# Designing a minibinder for KGUA

The target is KGUA from *Hepatospora eriocheir*, possibly one domain of the full protein.

Target sequence: MILIIAGPSGSGKTTIINELIKRTDYKFVKTFTTREPRNDDCNNYNFISEKEFVNKIHNDELYEYVYQFNNYHGTPKLKKEENLIYNINYDGVRTFYNNKIHNAFYILIKCDRKLLKERISNRNKISQEELNNRLKTIEKYEKLEIEIKFDLIVDNSKCD

Starting binder, 64 residues: QPFDSFDYGYAVRFIERSEDGVEYLTLYIRLSDGPDAEAKRAQAERLQRVLASLYGDAEPERRQ

A model of the two together, with the target as the first chain:
């Protein structure tokens, strides 16, 4: 079974994923990106060239991909393995759900909107534009909760 | 989403109480009626057991 896990930054999603990896036979699937690595990436990505990413598109090796801010992001197909964890954003979840991906179990990790706003505002000095973009992202996950019939919704007060 | 709002779901809540307040983890579980209903139910029960471990000695509150 494939676990499709979605949720906004700061919802505790990483903690829950790490506990699942620790206690089960589920394997975490790293997504592909062409952006430069950052110090806070937490080993969640495969950083590849644009040439390699385009080759994956042509070879039908991705469930979904987007091009944003001069970079590709995409989710690999691992059809030969069972018990996978996919951590994907709201657009990727819609793509998986609308394509009726076989053996999928949809999980939404949520946290109280007030707690998310406080944590986003307190992390670092961020511009008003960046704060607004993060708040818009939270709203997109709230809309996703209405649109998608999630199999499990996790309401987490221990947001990290 | 409310427990009985539309999806034949139930919820399990794990609560940890301390001097600093109340921490919780609430699992809202959808009951599927399709051909994969039994597999999804078994997966939900497995995930419930794993996620309960995040609260150590906290006692779950089950609501249906």
């Amino acid at each position: 079974m494939i676990l499709i896990i979605a949720g906004p930054s700061g919802s505790g999603k990483t903690t829950i994923i790490n506990e699942l990896i620790k206690r089960t036979d589920y394997k975490f699937v790293k997504t592909f990106t062409t952006r430069e690595p950052r110090n806070d990436d937490c080993n969640n990505y495969n950083f590849i060239s644009e040439k390699e990413f385009v080759n994956k598109i042509h070879n039908d090796e991705l469930y979904e991909y987007v091009y944003q801010f001069n970079n590709y992001h995409g989710t690999p197909k691992l059809k030969k393995e069972e018990n996978l964890i996919y951590n994907i954003n709201y657009d990727g979840v819609r793509t998986f759900y609308n394509n009726k991906i076989h053996n999928a179990f949809y999980i939404l990790i949520k946290c109280d909107r007030k707690l998310l706003k406080e944590r986003i505002s307190n992390r670092n000095k961020i511009s008003q534009e960046e704060l607004n973009n993060r708040l818009k992202t939270i709203e997109k996950y709230e809309k996703l909760e209405i649109e998608i019939k999630f199999d499990l919704i996790v309401d987490n007060s221990k947001c990290d | 989403q409310p427990f009985d709002s539309f999806d034949y779901g139930y919820a399990v809540r794990f609560i940890e109480r301390s001097e600093d307040g109340v921490e919780y983890l609430t699992l809202y579980i959808r009951l599927s009626d399709g051909p994969d209903a039994e597999a999804k139910r078994a997966q939900a029960e497995r995930l419930q057991r794993v996620l309960a471990s995040l609260y150590g000695d906290a006692e779950p509150e089950r609501r249906q």

All structures and outcomes here are computed: the outcomes reflect predicted interface quality, and no experiment stands behind them.

## The binder's pairing strand and the helix beside it

One mutant of the starting design, which serves as the first incumbent (the best design so far), combines four replacements: glutamate 23 to glutamine, leucine 25 to isoleucine, leucine 27 to tyrosine and alanine 44 to glutamate. It is predicted to destabilize the complex strongly, so the incumbent stays. Glu23 hydrogen-bonds to the target's Ser157 and lies against its Lys158; Gln23 has only marginal contact with either. Ile25 loses the target's Val154 but keeps Asn156, Tyr27 keeps Leu152 and Val154, and Glu44 finds no lasting partner. Losing a negative charge beside Lys158 may contribute, but the four effects cannot be separated.

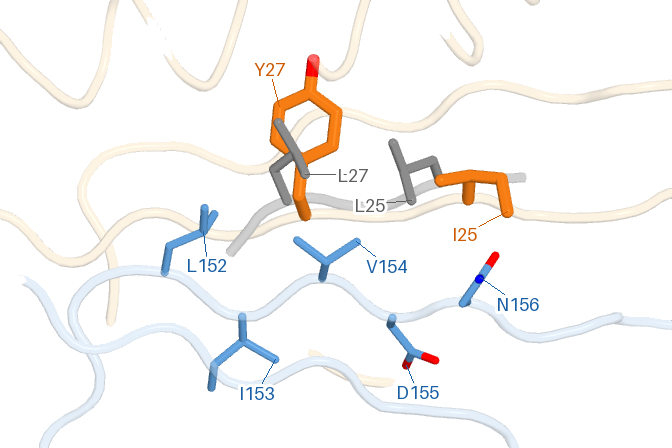
Close-up of leucine 27 to tyrosine and leucine 25 to isoleucine, with the old side chains gray, the new ones orange and the target's Leu152, Ile153, Val154, Asp155 and Asn156 blue. Dashes in these pictures mark polar contacts in a single prediction; the description keeps to bonds found in a majority of the models.

The next mutant carries aspartate 20 to arginine, isoleucine 29 to valine, glutamine 43 to alanine and leucine 47 to phenylalanine. It is expected to be a stronger binder and becomes the incumbent. On the helix, Leu47 touches the target's Leu20, Phe105 and Leu152; Phe47 gives up Phe105 but reaches Ile16, Ile107 and Val154 as well as the other two. Ala43 keeps Phe105 while losing Met1, Leu3 and a hydrogen bond to Tyr26. Val29 rests on Leu152, and Arg20 has no steady contact. The larger aromatic ring probably fills this greasy pocket more fully, though the gain belongs to the set.

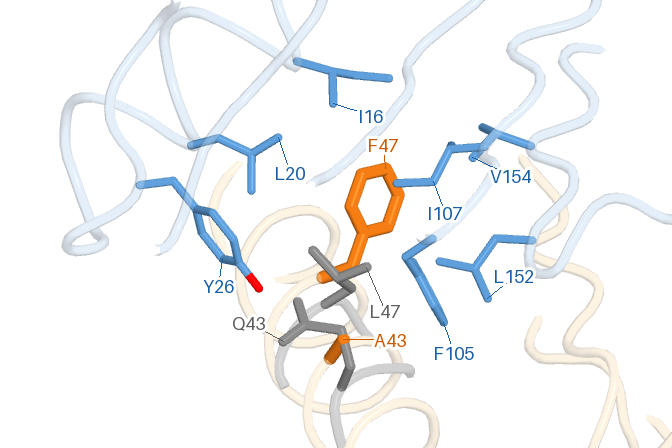
Close-up of leucine 47 to phenylalanine and glutamine 43 to alanine, with the target's Ile16, Leu20, Tyr26, Phe105, Ile107, Leu152 and Val154.

## The helix beside Thr24 and Asp25

Here arginine 46 becomes glutamine and glutamine 48 becomes glutamate. Predicted affinity is essentially unchanged, and the incumbent stays. Arg46 forms a salt bridge with the target's Asp25 and touches Thr24 and Tyr26; Gln46 keeps only Thr24. Position 48 has no steady contact either way. The Asp25 charge pair may therefore add little to the prediction.

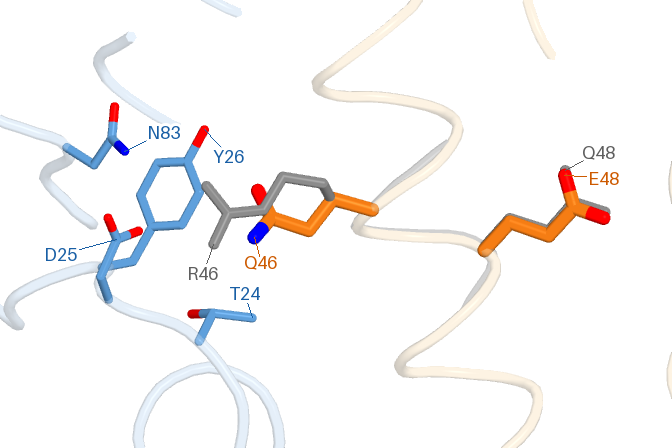
Close-up of arginine 46 to glutamine and glutamine 48 to glutamate, with the target's Thr24, Asp25, Tyr26 and Asn83.

Another mutant joins arginine 46 to glutamine with valine 22 to arginine, valine 29 to phenylalanine and glutamate 45 to arginine. It is expected to reduce affinity, and the incumbent is kept. Gln46 again holds only Thr24, Phe29 still meets the target's Leu152, and Arg45 touches nothing steadily. Arg22, on the strand, grazes Lys158 and Cys159; like charges near Lys158 may be unfavorable, but no single replacement can be blamed.

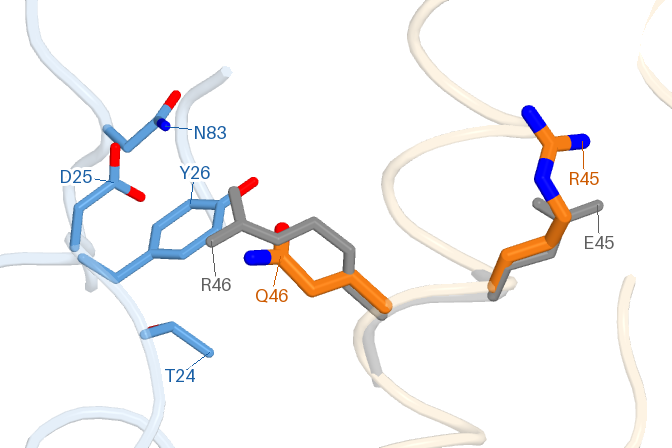
Close-up of arginine 46 to glutamine and glutamate 45 to arginine, with the target's Thr24, Asp25, Tyr26 and Asn83.

With arginine 30 to lysine, alanine 39 to valine, phenylalanine 47 to tryptophan and serine 53 to asparagine, the complex is predicted to be destabilized. The incumbent remains. Lys30 keeps its backbone pairing with the target's Asp151 but loses contact with Lys149 and the side-chain hydrogen bond to the backbone of Phe150, perhaps because lysine has fewer hydrogen-bonding groups than arginine. Trp47 exchanges Ile16, Ile107 and Val154 for Leu3, Tyr26 and Phe105. Asn53 still touches Arg23 but loses hydrogen bonds to it and Glu19; Val39 merely brushes Met1.

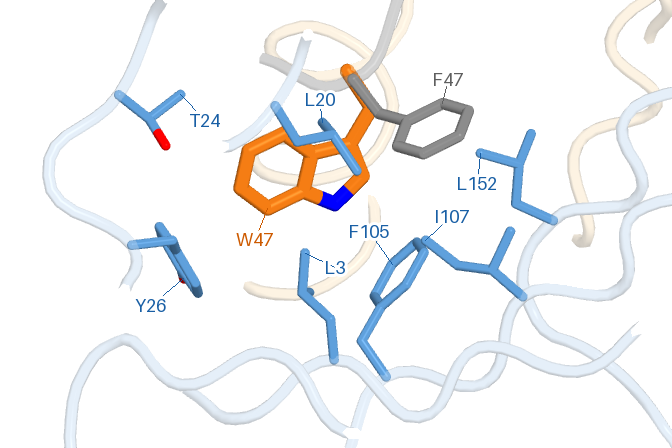
Close-up of phenylalanine 47 to tryptophan, with the target's Leu3, Leu20, Thr24, Tyr26, Phe105, Ile107 and Leu152.

## The strand's side chains and the far end of the helix

This mutant has leucine 25 to phenylalanine, tyrosine 28 to phenylalanine, valine 29 to glutamate and leucine 54 to isoleucine. It is expected to be a much weaker binder and is not carried forward. Phe25 loses the target's Val154, Phe28 loses Asp155 but keeps Ile153, and Ile54 loses Thr15. Glu29 still lies against Leu152, where a charge in place of a greasy side chain is a plausible, though unisolated, source of trouble.

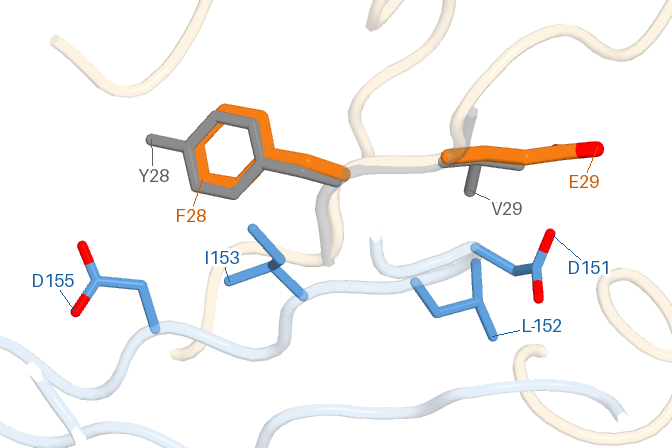
Close-up of tyrosine 28 to phenylalanine and valine 29 to glutamate, with the target's Asp151, Leu152, Ile153 and Asp155.

Leucine 25 to phenylalanine appears again, now with alanine 43 to leucine. The pair is expected to reduce affinity, leaving the incumbent in place. Leu43 adds the target's Met1, Leu3 and Tyr26 to Phe105, while Phe25 keeps Asn156 but not Val154. Phenylalanine's bulk may suit position 25 poorly; in any case, the added contacts at 43 do not compensate.

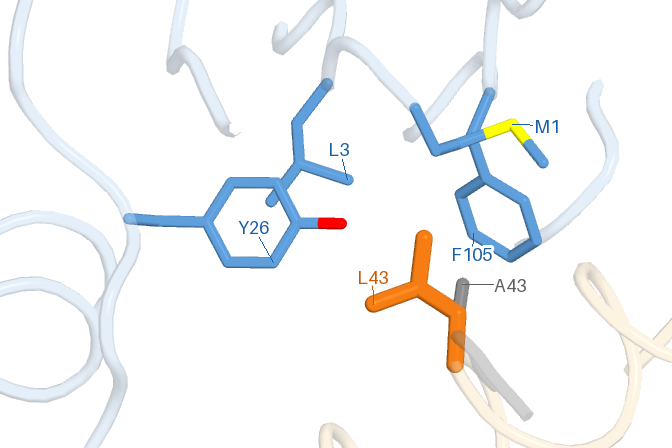
Close-up of alanine 43 to leucine, with the target's Met1, Leu3, Tyr26 and Phe105.

Four replacements come together next: aspartate 4 to proline, leucine 31 to aspartate, leucine 54 to lysine and proline 60 to valine. The mutant is predicted to stabilize the complex and becomes the incumbent. Near the end of the helix, Leu54 touches the target's Thr15, Ile16 and Glu19. Lys54 gives up Ile16 but adds a salt bridge to Glu19, a likely benefit of opposite charge. The other three positions have no steady contact before or after, so their share is unknown.

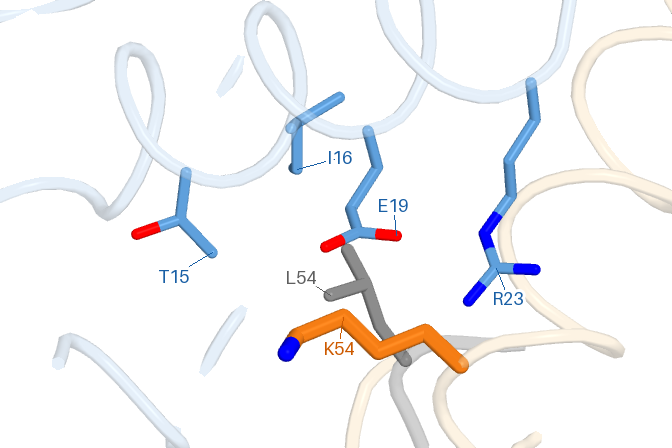
Close-up of leucine 54 to lysine, with the target's Thr15, Ile16, Glu19 and Arg23.

A further mutant takes tyrosine 24 to histidine, alanine 43 to isoleucine, arginine 46 to serine and lysine 54 to isoleucine. It is expected to be a weaker binder, so the incumbent holds. His24 keeps its backbone bonds to the target's Ser157, though its side chain now meets Cys159. Ile43 gains Met1 and Leu3, while Ser46 loses every steady contact. Ile54 touches Ile16 and Glu19 but, being uncharged, cannot keep the salt bridge, which may be part of the cost.

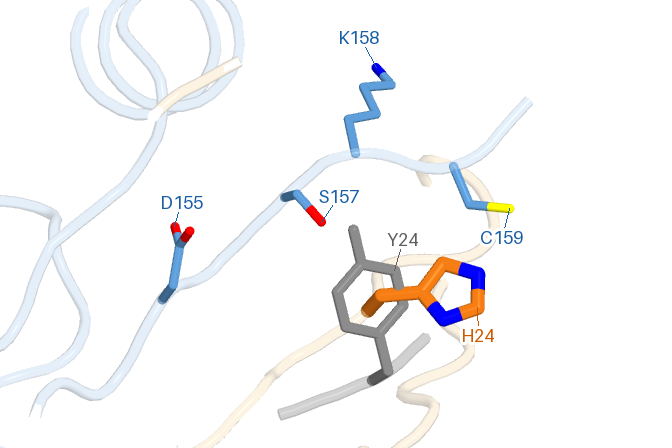
Close-up of tyrosine 24 to histidine, with the target's Asp155, Ser157, Lys158 and Cys159.

## The greasy pocket and the charges around it

Glutamate 23 to leucine, tyrosine 28 to isoleucine, phenylalanine 47 to tryptophan and serine 53 to glutamate make up this mutant. It is predicted to destabilize the complex strongly, and the incumbent stays. The local contacts do not explain this. Trp47 keeps all of Phe47's partners and adds the target's Leu3 and Ile5, Ile28 gains Ile153, and Glu53 forms a salt bridge with Arg23. Leu23 touches Ser157 and Lys158 but lacks glutamate's negative charge, one possible factor among several.

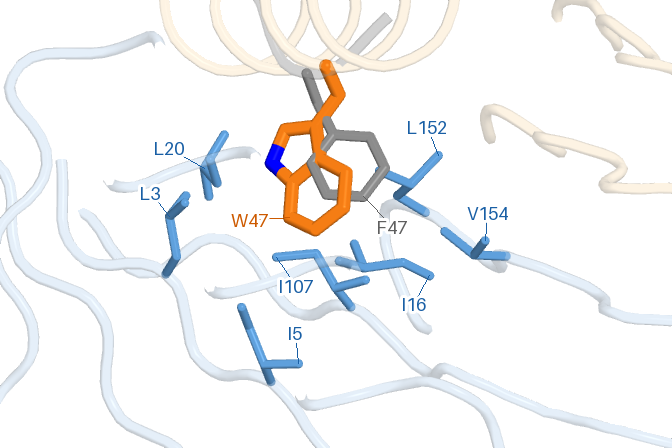
Close-up of phenylalanine 47 to tryptophan, with the target's Leu3, Ile5, Ile16, Leu20, Ile107, Leu152 and Val154.

In the mutant with tyrosine 28 to leucine and lysine 40 to aspartate, affinity is expected to fall. The incumbent is unchanged. Lys40, on the helix, pairs with the target's Asp151 and touches Phe105. Asp40 keeps Phe105 but sets a second negative charge near Asp151, and repulsion is a likely contributor. Leu28 keeps its backbone pairing and gains contact with Ile153.

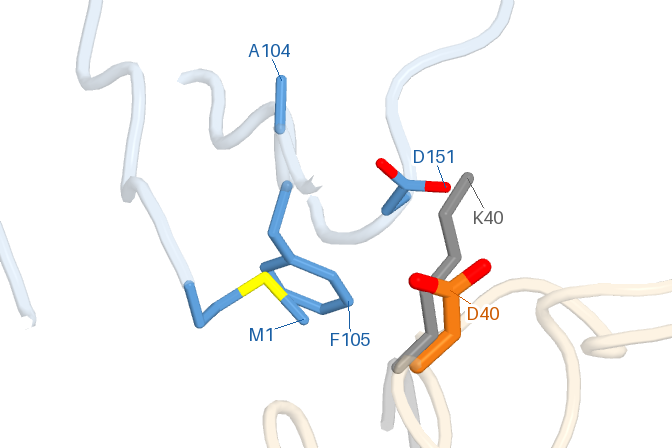
Close-up of lysine 40 to aspartate, with the target's Met1, Ala104, Phe105 and Asp151.

Leucine 25 to phenylalanine, tyrosine 28 to alanine, arginine 46 to proline and phenylalanine 47 to leucine are combined here. The result is expected to be a far weaker binder, and the incumbent stays. Leu47 loses all five of Phe47's partners and meets the target's Leu3 and Phe105 instead, probably because it is too small to fill the same space. Pro46 has no steady contact, Ala28 keeps only backbone pairing, and Phe25 loses Lys158. The damage cannot be divided among them.

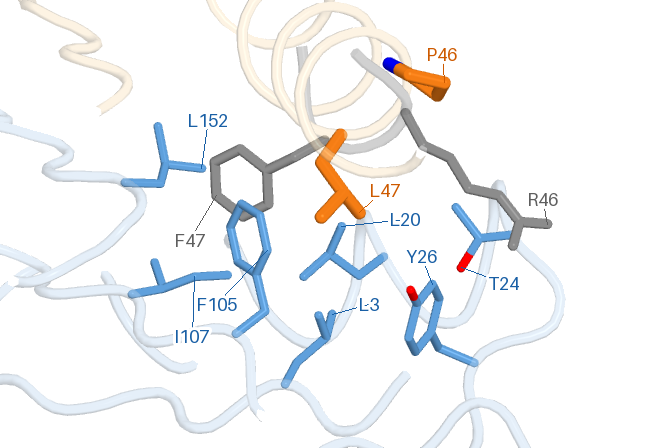
Close-up of phenylalanine 47 to leucine and arginine 46 to proline, with the target's Leu3, Leu20, Thr24, Tyr26, Phe105, Ile107 and Leu152.

Leucine 27 to methionine and alanine 39 to leucine leave predicted stability about where it was, and the incumbent is retained. Met27 keeps the target's Leu152 but not Val154; Leu39 only skims Met1 and Asn103. Methionine is also greasy and similar in size to leucine, which may be why the swap is tolerated.

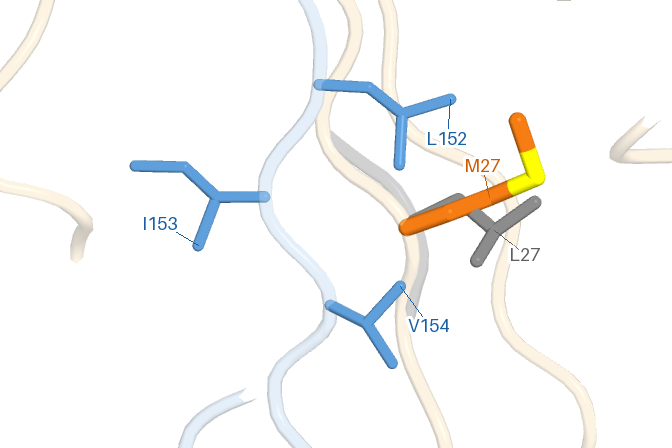
Close-up of leucine 27 to methionine, with the target's Leu152, Ile153 and Val154.

## The N-terminal loop and both ends of the helix

Phenylalanine 3 to valine joins arginine 46 to phenylalanine. This mutant is expected to reduce affinity and is set aside. In the loop, Phe3 rests on the target's Ile153, which the smaller Val3 probably cannot reach. Phe46 keeps Thr24 and Tyr26 but loses the salt bridge with Asp25.

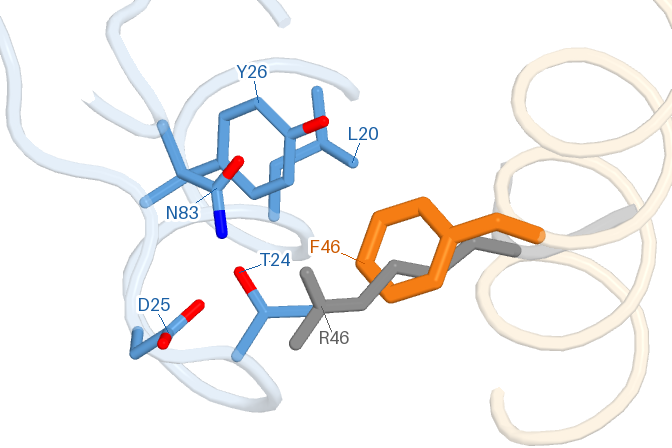
Close-up of arginine 46 to phenylalanine, with the target's Leu20, Thr24, Asp25, Tyr26 and Asn83.

Phenylalanine 3 to proline, phenylalanine 6 to proline, serine 53 to glutamate and lysine 54 to tyrosine form another mutant. It is predicted to destabilize the complex, and the incumbent stays. Pro3 and Pro6 lose their contacts with the target's Ile153, and Pro6 also loses Phe150. Nearby, the binder's Pro4 now meets Ile153, and Tyr8 hydrogen-bonds to the backbone of Phe150. Glu53 gains a salt bridge with Arg23, whereas Tyr54 touches Thr15 and Glu19 without the charge needed to pair with Glu19, a possible weakness.

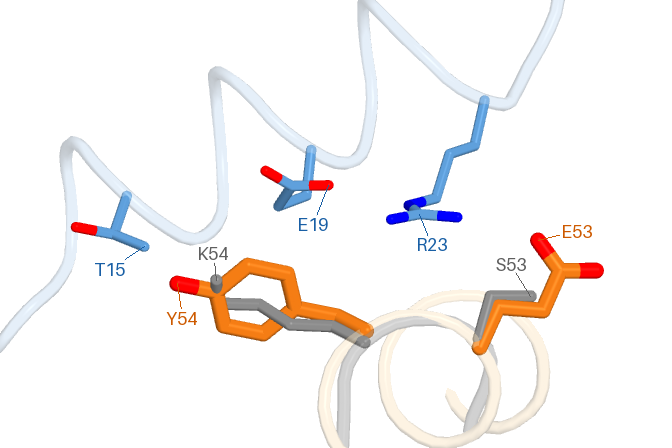
Close-up of lysine 54 to tyrosine and serine 53 to glutamate, with the target's Thr15, Glu19 and Arg23.

Phenylalanine 6 to proline also occurs with arginine 46 to glutamine alone. This mutant is expected to enhance affinity and becomes the incumbent. Pro6 again leaves Phe150 and Ile153, but Pro4 and Tyr8 both contact Ile153, and Tyr8 hydrogen-bonds to the backbone of Phe150. These neighbors may make up for the lost ring. Gln46 keeps Thr24 while giving up Tyr26 and the Asp25 salt bridge.

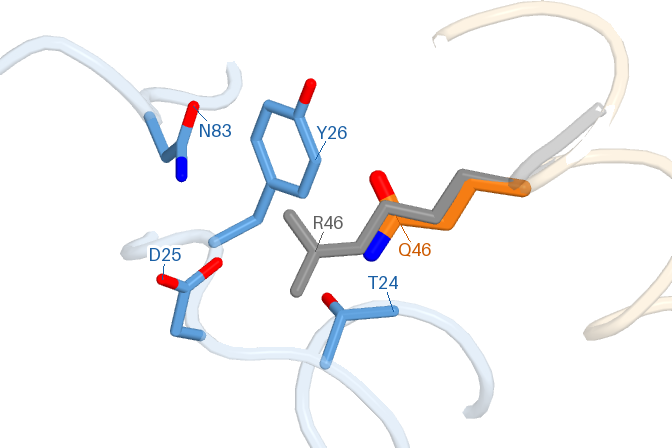
Close-up of arginine 46 to glutamine, with the target's Thr24, Asp25, Tyr26 and Asn83.

## The assembled interface

That mutant is the overall best, predicted to be a far stronger binder than the starting design. In its model, Arg20 also pairs with the target's Glu118, and Glu23 with Arg119.

Final binder: QPFPSPDYGYAVRFIERSERGVEYLTLYVRDSDGPDAEAKRAAAEQFQRVLASKYGDAEVERRQ

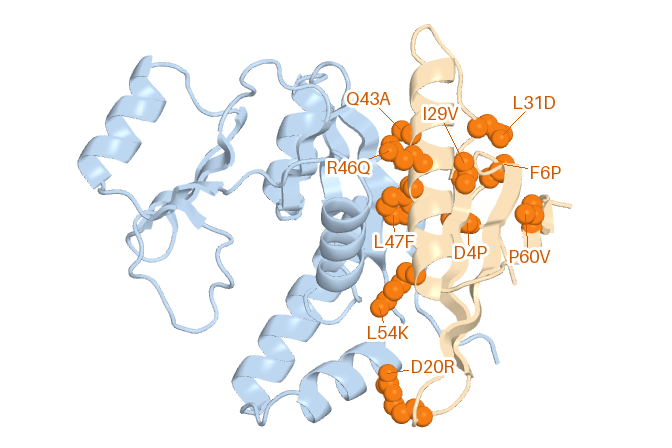
The whole final complex, with the target pale blue, the binder pale orange and the side chains that differ from the start shown as orange spheres.

## What this target wants from a binder

The predictions favor a strand paired with the target's 151–155 stretch and a helix whose greasy face fills the pocket lined by Ile16, Leu20, Ile107, Leu152 and Val154. Phenylalanine at 47 suits that pocket; leucine and tryptophan there appear only in weaker-ranked mixtures once phenylalanine is in place. Alanine at 43 looks sufficient, since larger side chains gain contacts without a predicted benefit.

On the strand, leucine at 25 and valine at 29 are the safer choices, position 27 accepts leucine or methionine, and tyrosine 28 has no replacement that fares well. Charge should complement the target: lysine at 40 for Asp151, lysine at 54 for Glu19, and glutamate at 23 near Lys158 and Arg119. Arginine at 30 serves Asp151 and the backbone of Phe150.

Position 46 tolerates glutamine, while serine, proline and phenylalanine occur only in mutants predicted to be weaker. In the loop, phenylalanine 3 seems worth keeping, whereas proline is acceptable at 6. What to avoid is an acidic residue facing Asp151, a charge against Leu152 and, more tentatively, added positive charge near Lys158. Most of these lessons come from combined replacements, so they are leanings rather than rules.